# Reshaping a nanobody against a RelE family toxin

The starting design was a 120-residue nanobody (VHH) set against a RelE family toxin from a type II toxin-antitoxin system of Nostocales. Every structure and binding outcome described here was computed, and none was measured.

Target sequence: MNEYQVIFSRSAQKEIDNLPTEVIGRISPKIEALAVEPRPNGCKKLSGQLSTWRIKVGDYRVIYKVNDDNRILEVVMVGPSKSSIQVG

Starting nanobody: QVQLQESGGGLVQAGGSLRLSCAASGSLSNIIRMGWYRQAPGKQRELVAAIIKGSLLMYANSVKGRFTISRDNAANTVYLQMNSLKPEDTAVYYCNVRLARPGGGKENYWGQGTQVTVSS

Residues are numbered sequentially along each chain, without an antibody numbering scheme.

The binder's CDR2 loop sat at the center of the interface, where Ile52, Leu56 and Met58 covered a hydrophobic patch formed by the target's Phe8, Ile16 and Ile24. Binder Arg33 in CDR1 and Arg98 in CDR3 both made salt bridges with target Asp17. The framework also took part, resting against the target's Gln5, Ile7, Gln13 and Ile72.

Each mutant was made from the best design so far, the incumbent, and compared with it. All mutations were in the binder.

## 1. L56I and Y59E

In CDR2, Leu56 nestled among target Phe8, Ile16, Ile24 and Ser28, while Tyr59 only grazed target Ile7 and Phe8. The mutant was less likely to bind, by the model, and had no reliable pose. Branching closer to the backbone may have fitted poorly at 56, or glutamate may have been unwelcome beside hydrophobic residues.

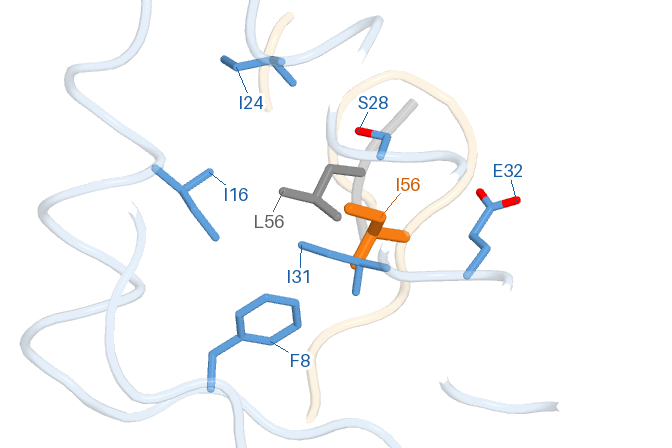
L56I among target Phe8, Ile16, Ile24 and Ser28, with the old side chain gray, the new one orange and the target's residues blue. Each close-up shows one of several predicted models, with close polar atoms joined by dashes; the text counts only contacts that most of the models share.

## 2. R33Q and K106Y

Binder Arg33 paired with target Asp17, and Lys106 in CDR3 hydrogen-bonded to target Asn18. The model judged this mutant less likely to bind and could not place it with confidence. Removing two positive charges near Asp17 possibly hurt, though their effects could not be separated.

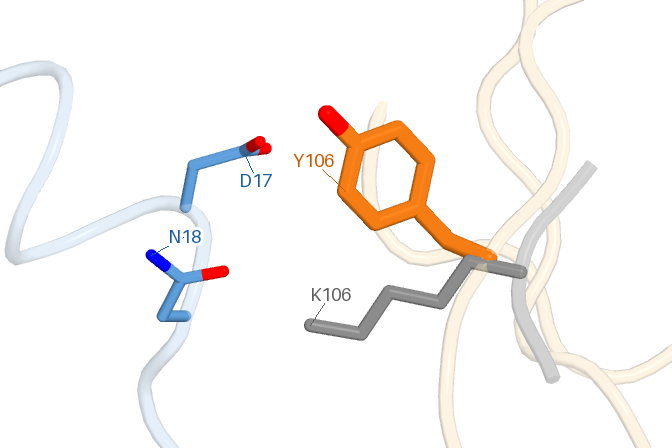
K106Y laid onto the earlier design's pose, beside target Asp17 and Asn18.

## 3. R33H and L57M

Histidine replaced the arginine that reached target Asp17, and methionine replaced CDR2's Leu57, which just brushed target Phe8. Predicted binding became less likely, with no dependable pose. Histidine is shorter than arginine and mostly neutral, so it probably could not keep the salt bridge, but either mutation could have been responsible.

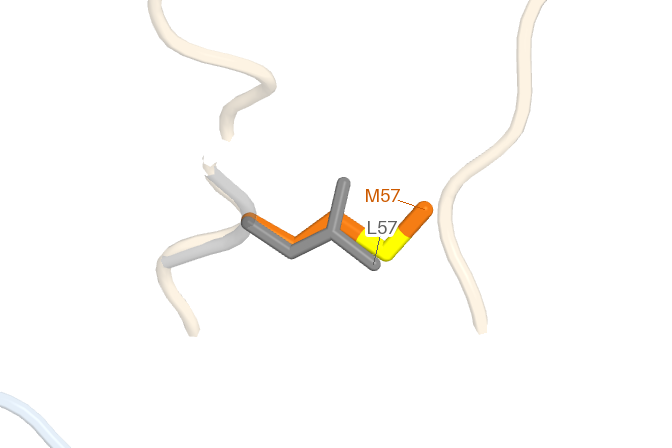
L57M laid onto the earlier design's pose, with no target residue near enough to draw.

## 4. K53G and E107D

Lys53 in CDR2 lay against target Thr21 and Ile24, hydrogen-bonding to Thr21 and the backbone of Leu19. Glu107 in CDR3 had no lasting contact. By the model, the mutant was about as likely to bind as the incumbent, which stayed.

Neither new residue held on to the target. The pose shifted: binder Leu56 gained target Glu32, Ile52 and Leu56 left target Ile16, and Lys106 lost its bond to target Asn18. Those contacts, like Lys53's, appeared to be replaceable.

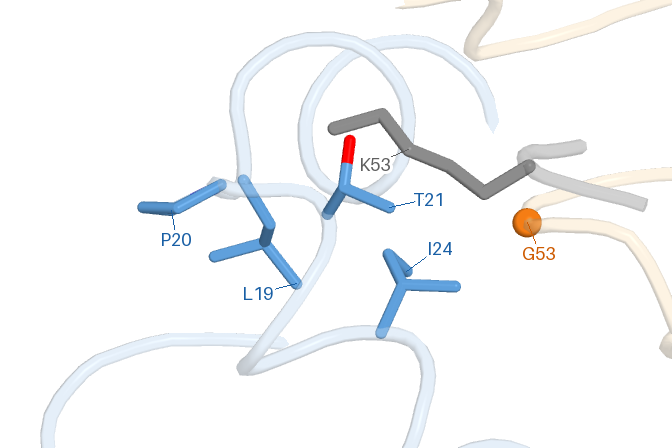
K53G beside target Leu19, Pro20, Thr21 and Ile24.

## 5. K53W and M58L

Tryptophan took Lys53's place by target Leu19, Thr21 and Ile24, and leucine replaced Met58, which rested on target Phe8, Gln13 and Ile16. This pair came out less likely to bind in the model, and its placement was uncertain. The bulky ring may have crowded the target, or branched leucine may have lacked methionine's flexible reach.

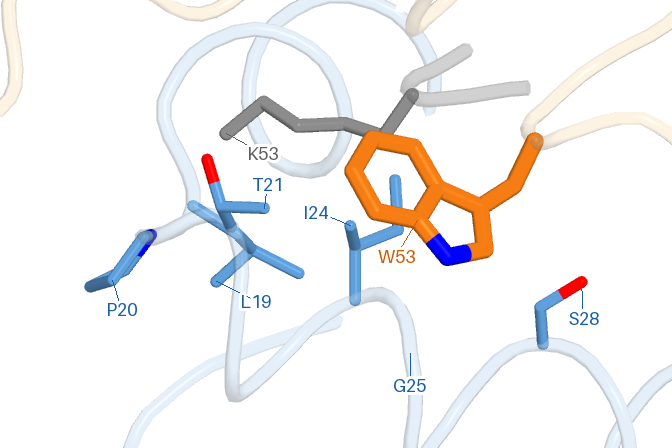
K53W near target Leu19, Thr21, Ile24 and Ser28.

## 6. R33A and M58W

These mutations trimmed the arginine paired with target Asp17 and enlarged the side chain lying on target Phe8, Gln13 and Ile16. Binding was less likely, according to the model. No trustworthy pose showed why, but tryptophan could have been too large for methionine's space, and alanine cannot form a salt bridge.

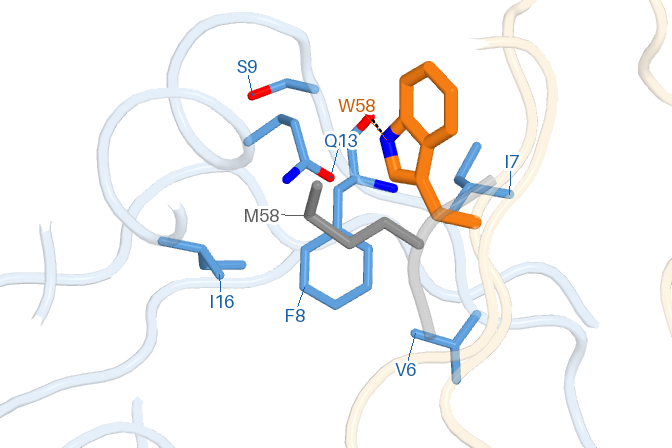
M58W with target Phe8, Gln13, Ile16 and their neighbors.

## 7. L57I and K106G

Binder Leu57 made only glancing contact with target Phe8, while Lys106 bonded to target Asn18. The model rated the mutant less likely to bind and left its pose unresolved. Such modest contacts explained little, although glycine might have loosened CDR3.

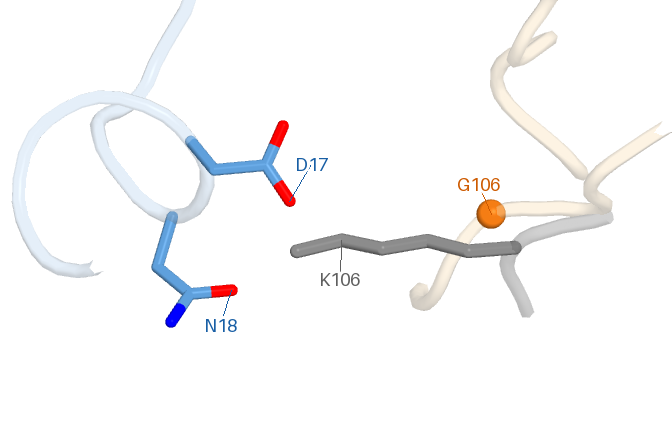
K106G laid onto the earlier design's pose, near target Asp17 and Asn18.

## 8. M58L and K106Q

Leucine again replaced Met58 over target Phe8, Gln13 and Ile16, this time with glutamine replacing the lysine at target Asn18. The result was a design less likely to bind, by the model, with no clear pose. Both mutants carrying M58L had now fallen behind, which cast suspicion on leucine without isolating it.

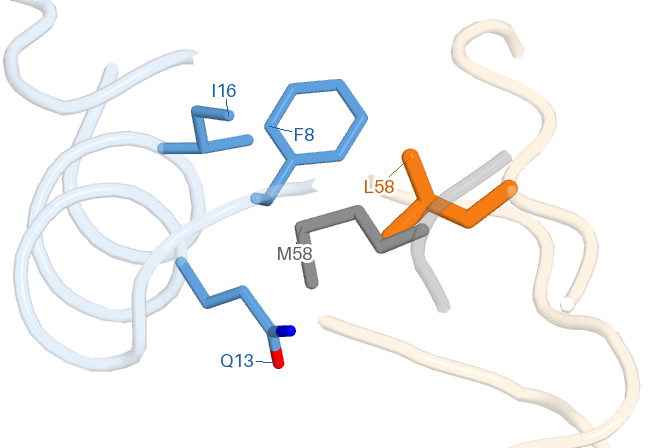
M58L against target Phe8, Gln13 and Ile16.

## 9. K53N and L56H

Binder Lys53 met the target around Thr21, and Leu56 sat in the patch around target Phe8 and Ile24. The modelled chance of binding fell, and no convincing pose emerged. Since mutant 4 had tolerated losing Lys53, polar histidine in a greasy site seemed the likelier cause.

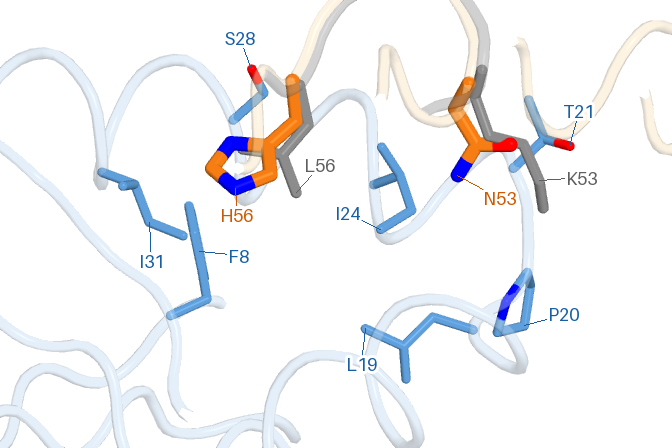
L56H and K53N laid onto the earlier design's pose, near target Phe8, Thr21, Ile24 and Ser28.

## 10. R33L and L57K

One mutation removed the positive charge facing target Asp17, and the other added one where Leu57 skimmed target Phe8. By the model, this mutant was far more likely to bind. It became the incumbent, and both mutations were carried forward.

Leu33 had no stable contact, and Lys57 only grazed target Val6 and Phe8, but the pose shifted. Binder Ser55 gained a hydrogen bond to target Glu32, Leu56 settled against that same glutamate, and Lys53 met target Gly25. Ile52 left target Ile16, while Lys53 gave up its bond to target Leu19 and its packing against Thr21.

The benefit may have come from reseating CDR2. Other replacements of Arg33 had accompanied losses, making Lys57 the more plausible contributor, though it was never tested alone.

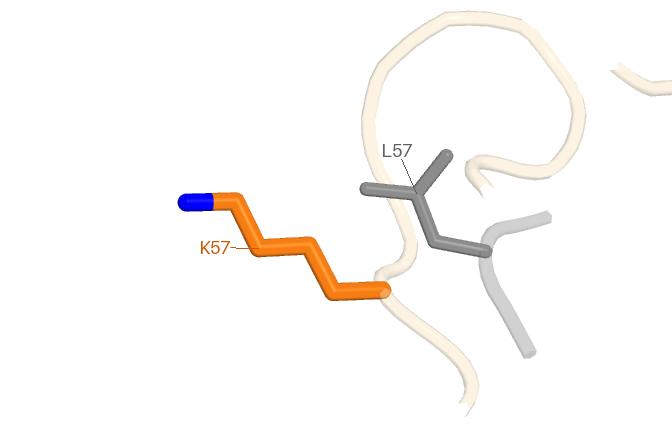
L57K, with no target residue close enough to be drawn.

## 11. L56F and A100V

In the new incumbent, Leu56 leaned on target Ser28, Ile31 and Glu32, and CDR3's Ala100 touched target Thr21. Enlarging both made the design far less likely to bind in the model, which found no reliable pose. Either site may have been too snug for the extra bulk.

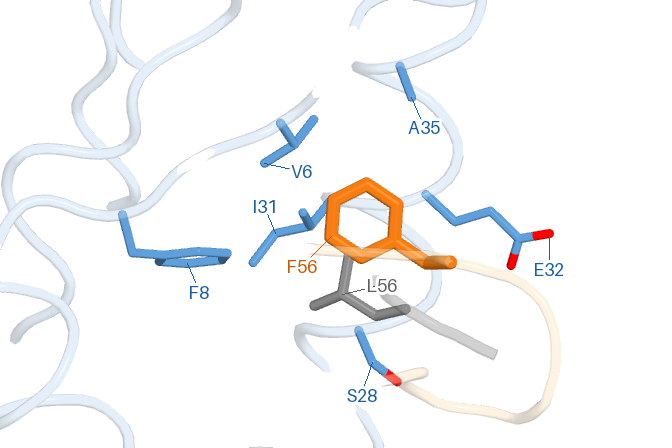
L56F among target Phe8, Ser28, Ile31 and Glu32.

## 12. S55E and L56Y

Binder Ser55 hydrogen-bonded to target Glu32, and Leu56 lay along the same helix. The prediction was a mutant far less likely to bind, with an uncertain placement. Glutamate at 55 would probably repel Glu32, and tyrosine may have overfilled leucine's site.

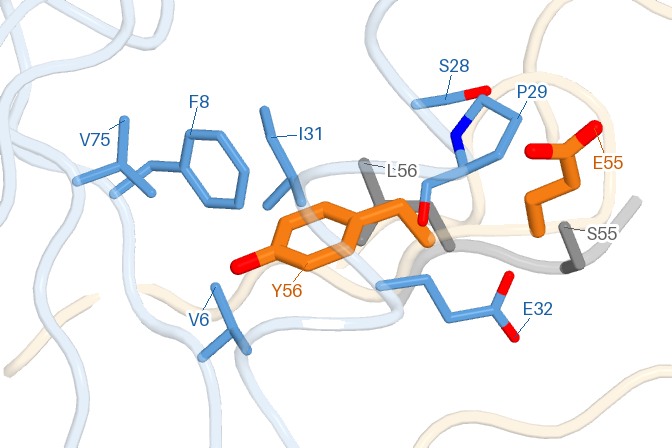
L56Y and S55E laid onto the earlier design's pose, near target Phe8, Ser28, Ile31 and Glu32.

## 13. L33R and N108D

Neither Leu33 in CDR1 nor Asn108 in CDR3 had a steady partner on the target. With arginine restored and aspartate added, the model found the design more likely to bind, and both mutations entered the incumbent.

Arg33 regained its salt bridge with target Asp17, and binder Arg98 gained a hydrogen bond to that residue's backbone, while Lys53 left target Gly25. Asp108 made no lasting contact. The salt bridge offered the simplest explanation, though an indirect effect of Asp108 remained possible.

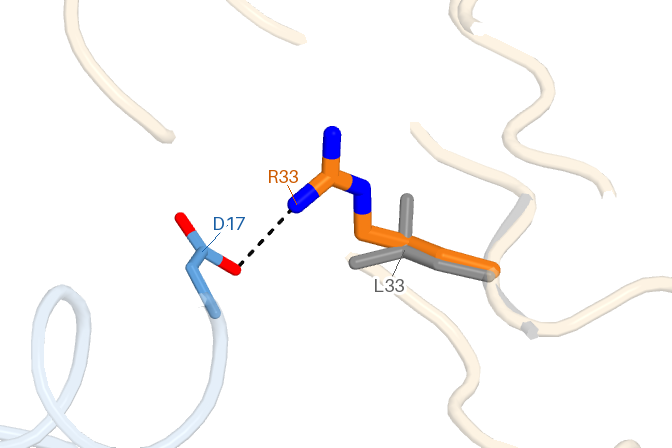
L33R beside target Asp17.

## 14. Y59I and R98D

Binder Tyr59 now lay across target Gln5 and Ile7, its backbone hydrogen-bonded to those of target Val6 and Phe8. Arg98 bonded to the backbone of target Asp17. Replacing both left binding far less likely, by the model, and the pose undetermined. Aspartate near Asp17 probably brought repulsion, and isoleucine may have covered the strand less well than a flat ring.

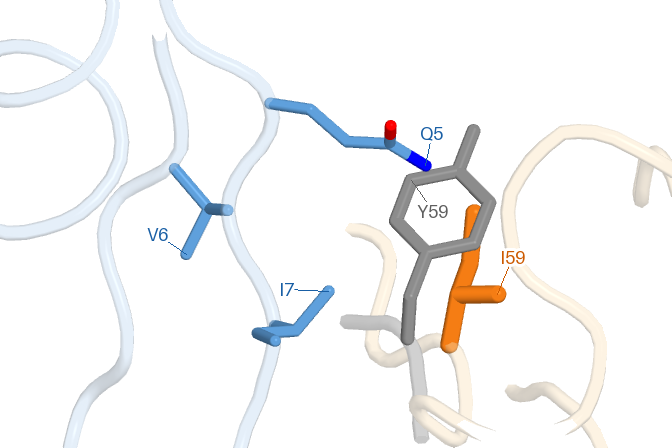
Y59I beside target Gln5, Val6 and Ile7.

## 15. I52M and Y59A

Ile52 in CDR2 scarcely reached target Ile24 and Ser28, while Tyr59 held the target strand from Gln5 to Phe8. The model ranked this mutant less likely to bind.

Met52 reached target Ile16, and Ala59 kept the backbone bonds to target Val6 and Phe8. However, the ring's packing was gone, and binder Lys53 lost target Ile24. This suggested that tyrosine contributed something beyond backbone pairing.

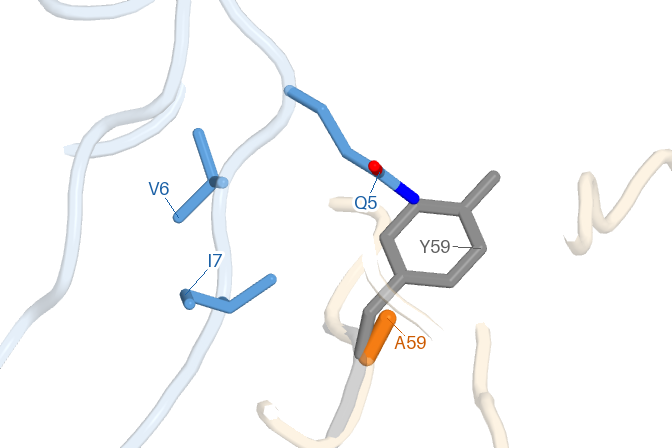
Y59A beside target Gln5, Val6 and Ile7.

## 16. I32R and R33Y

In CDR1, Ile32 rested on target Thr21 and Ile24, next to Arg33's salt bridge with target Asp17. Binding became far less likely in the prediction, and no firm pose was found. Moving the arginine one position along may have put charge on a largely nonpolar surface while depriving Asp17 of its partner.

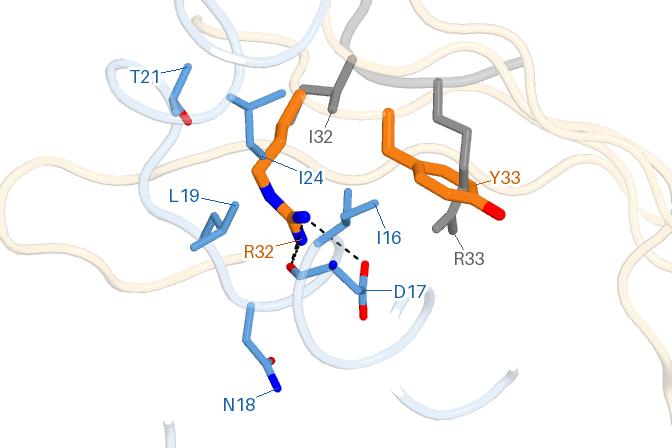
I32R and R33Y near target Asp17, Thr21 and Ile24.

## 17. M58I and K106N

Binder Met58 sat on target Phe8, and Lys106 donated hydrogen bonds to the backbone of target Asp17 and Leu19. This mutant was far less likely to bind, by the model.

Ile58 still touched Phe8, but Asn106 had no steady contact, the pose moved, and binder Tyr59 slipped off target Ile7. Asparagine was probably too short to stand in for lysine, and isoleucine's branching may have disturbed the neighboring tyrosine.

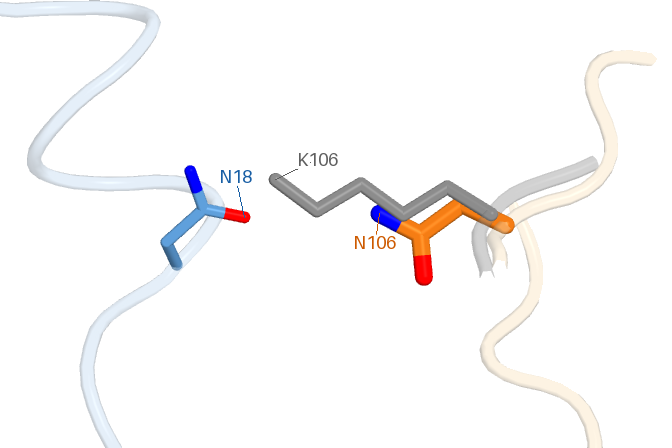
K106N near target Asn18, with the old binder laid onto the new pose.

## 18. L56V and K57P

Binder Leu56 contacted target Ser28, Ile31 and Glu32, while Lys57 brushed target Val6 and Phe8. The model considered the mutant far less likely to bind.

Val56 kept Ile31 and Glu32 but lost Ser28, and Pro57 grazed only Val6. Binder Lys53 traded target Ile24 for Gly25 and a backbone hydrogen bond to Ser28, and Lys64 reached target Ile72. Valine may have underfilled its site, or proline may have strained CDR2; the contacts alone did not explain so large a drop.

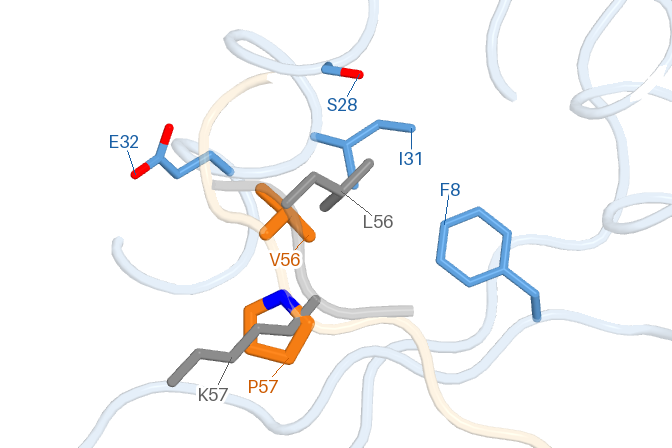
L56V and K57P with target Phe8, Ser28, Ile31 and Glu32.

## 19. R33K and L56F

Lysine replaced the arginine paired with target Asp17, and phenylalanine replaced the leucine on target Ser28, Ile31 and Glu32. The computed likelihood of binding dropped sharply.

Lys33 preserved the salt bridge. Phe56 kept leucine's partners, adding target Phe8 and a backbone hydrogen bond to Glu32. Elsewhere, binder Ile32 lost target Thr21, and Tyr59 lost both its packing on target Gln5 and its backbone bond to Val6. The larger ring may have gained local contact by prying other parts of the interface apart, although lysine could have shared the blame.

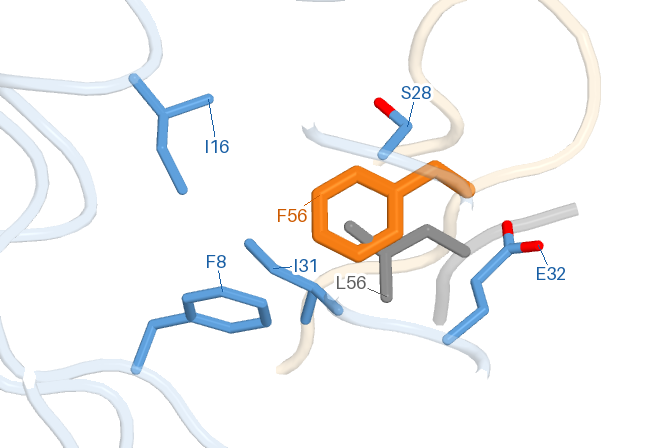
L56F among target Phe8, Ile16, Ser28, Ile31 and Glu32.

## The final design and what this target wants

Mutant 13 was the best design overall, far more likely to bind than the start, by the model, and with a confidently predicted interface.

Final nanobody: QVQLQESGGGLVQAGGSLRLSCAASGSLSNIIRMGWYRQAPGKQRELVAAIIKGSLKMYANSVKGRFTISRDNAANTVYLQMNSLKPEDTAVYYCNVRLARPGGGKEDYWGQGTQVTVSS

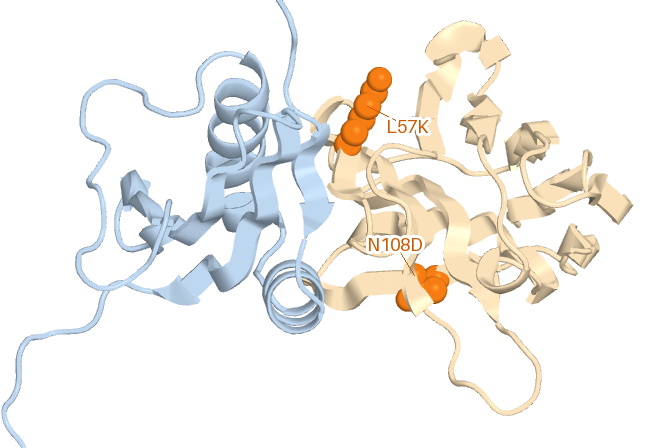
The whole final complex, with the target pale blue, the binder pale orange and the side chains that differ from the start as orange spheres.

Because Arg33 had been restored, only L57K and N108D distinguished it from the start. Neither residue made substantial contact, so their benefit was probably indirect, and neither was tested alone.

The predictions favored a CDR2 that spanned the target's first strand and the helix beside it. On the strand, that meant flexible Met58 over target Phe8 and aromatic Tyr59 over target Gln5 and Ile7, with backbone pairing to Val6 and Phe8. On the helix, it meant a small hydrogen-bond donor, Ser55, facing target Glu32, and a medium-sized aliphatic side chain, Leu56, against target Ser28, Ile31 and Glu32.

Around target Asp17, the predictions favored long, positive side chains at binder positions 33, 98 and 106, although mutant 10 showed that Arg33 was not indispensable. Nonpolar Ile32 and small Ala100 covered target Thr21, while framework Glu46 and Leu47 met target Arg10 and Gln13.

They disfavored mutants with acidic residues facing target Asp17 or Glu32, rings or beta-branched side chains at binder position 56, or replacements for binder Met58, Tyr59 or Lys106. Since mutations always came in pairs, each of these preferences remained an inference from the pattern.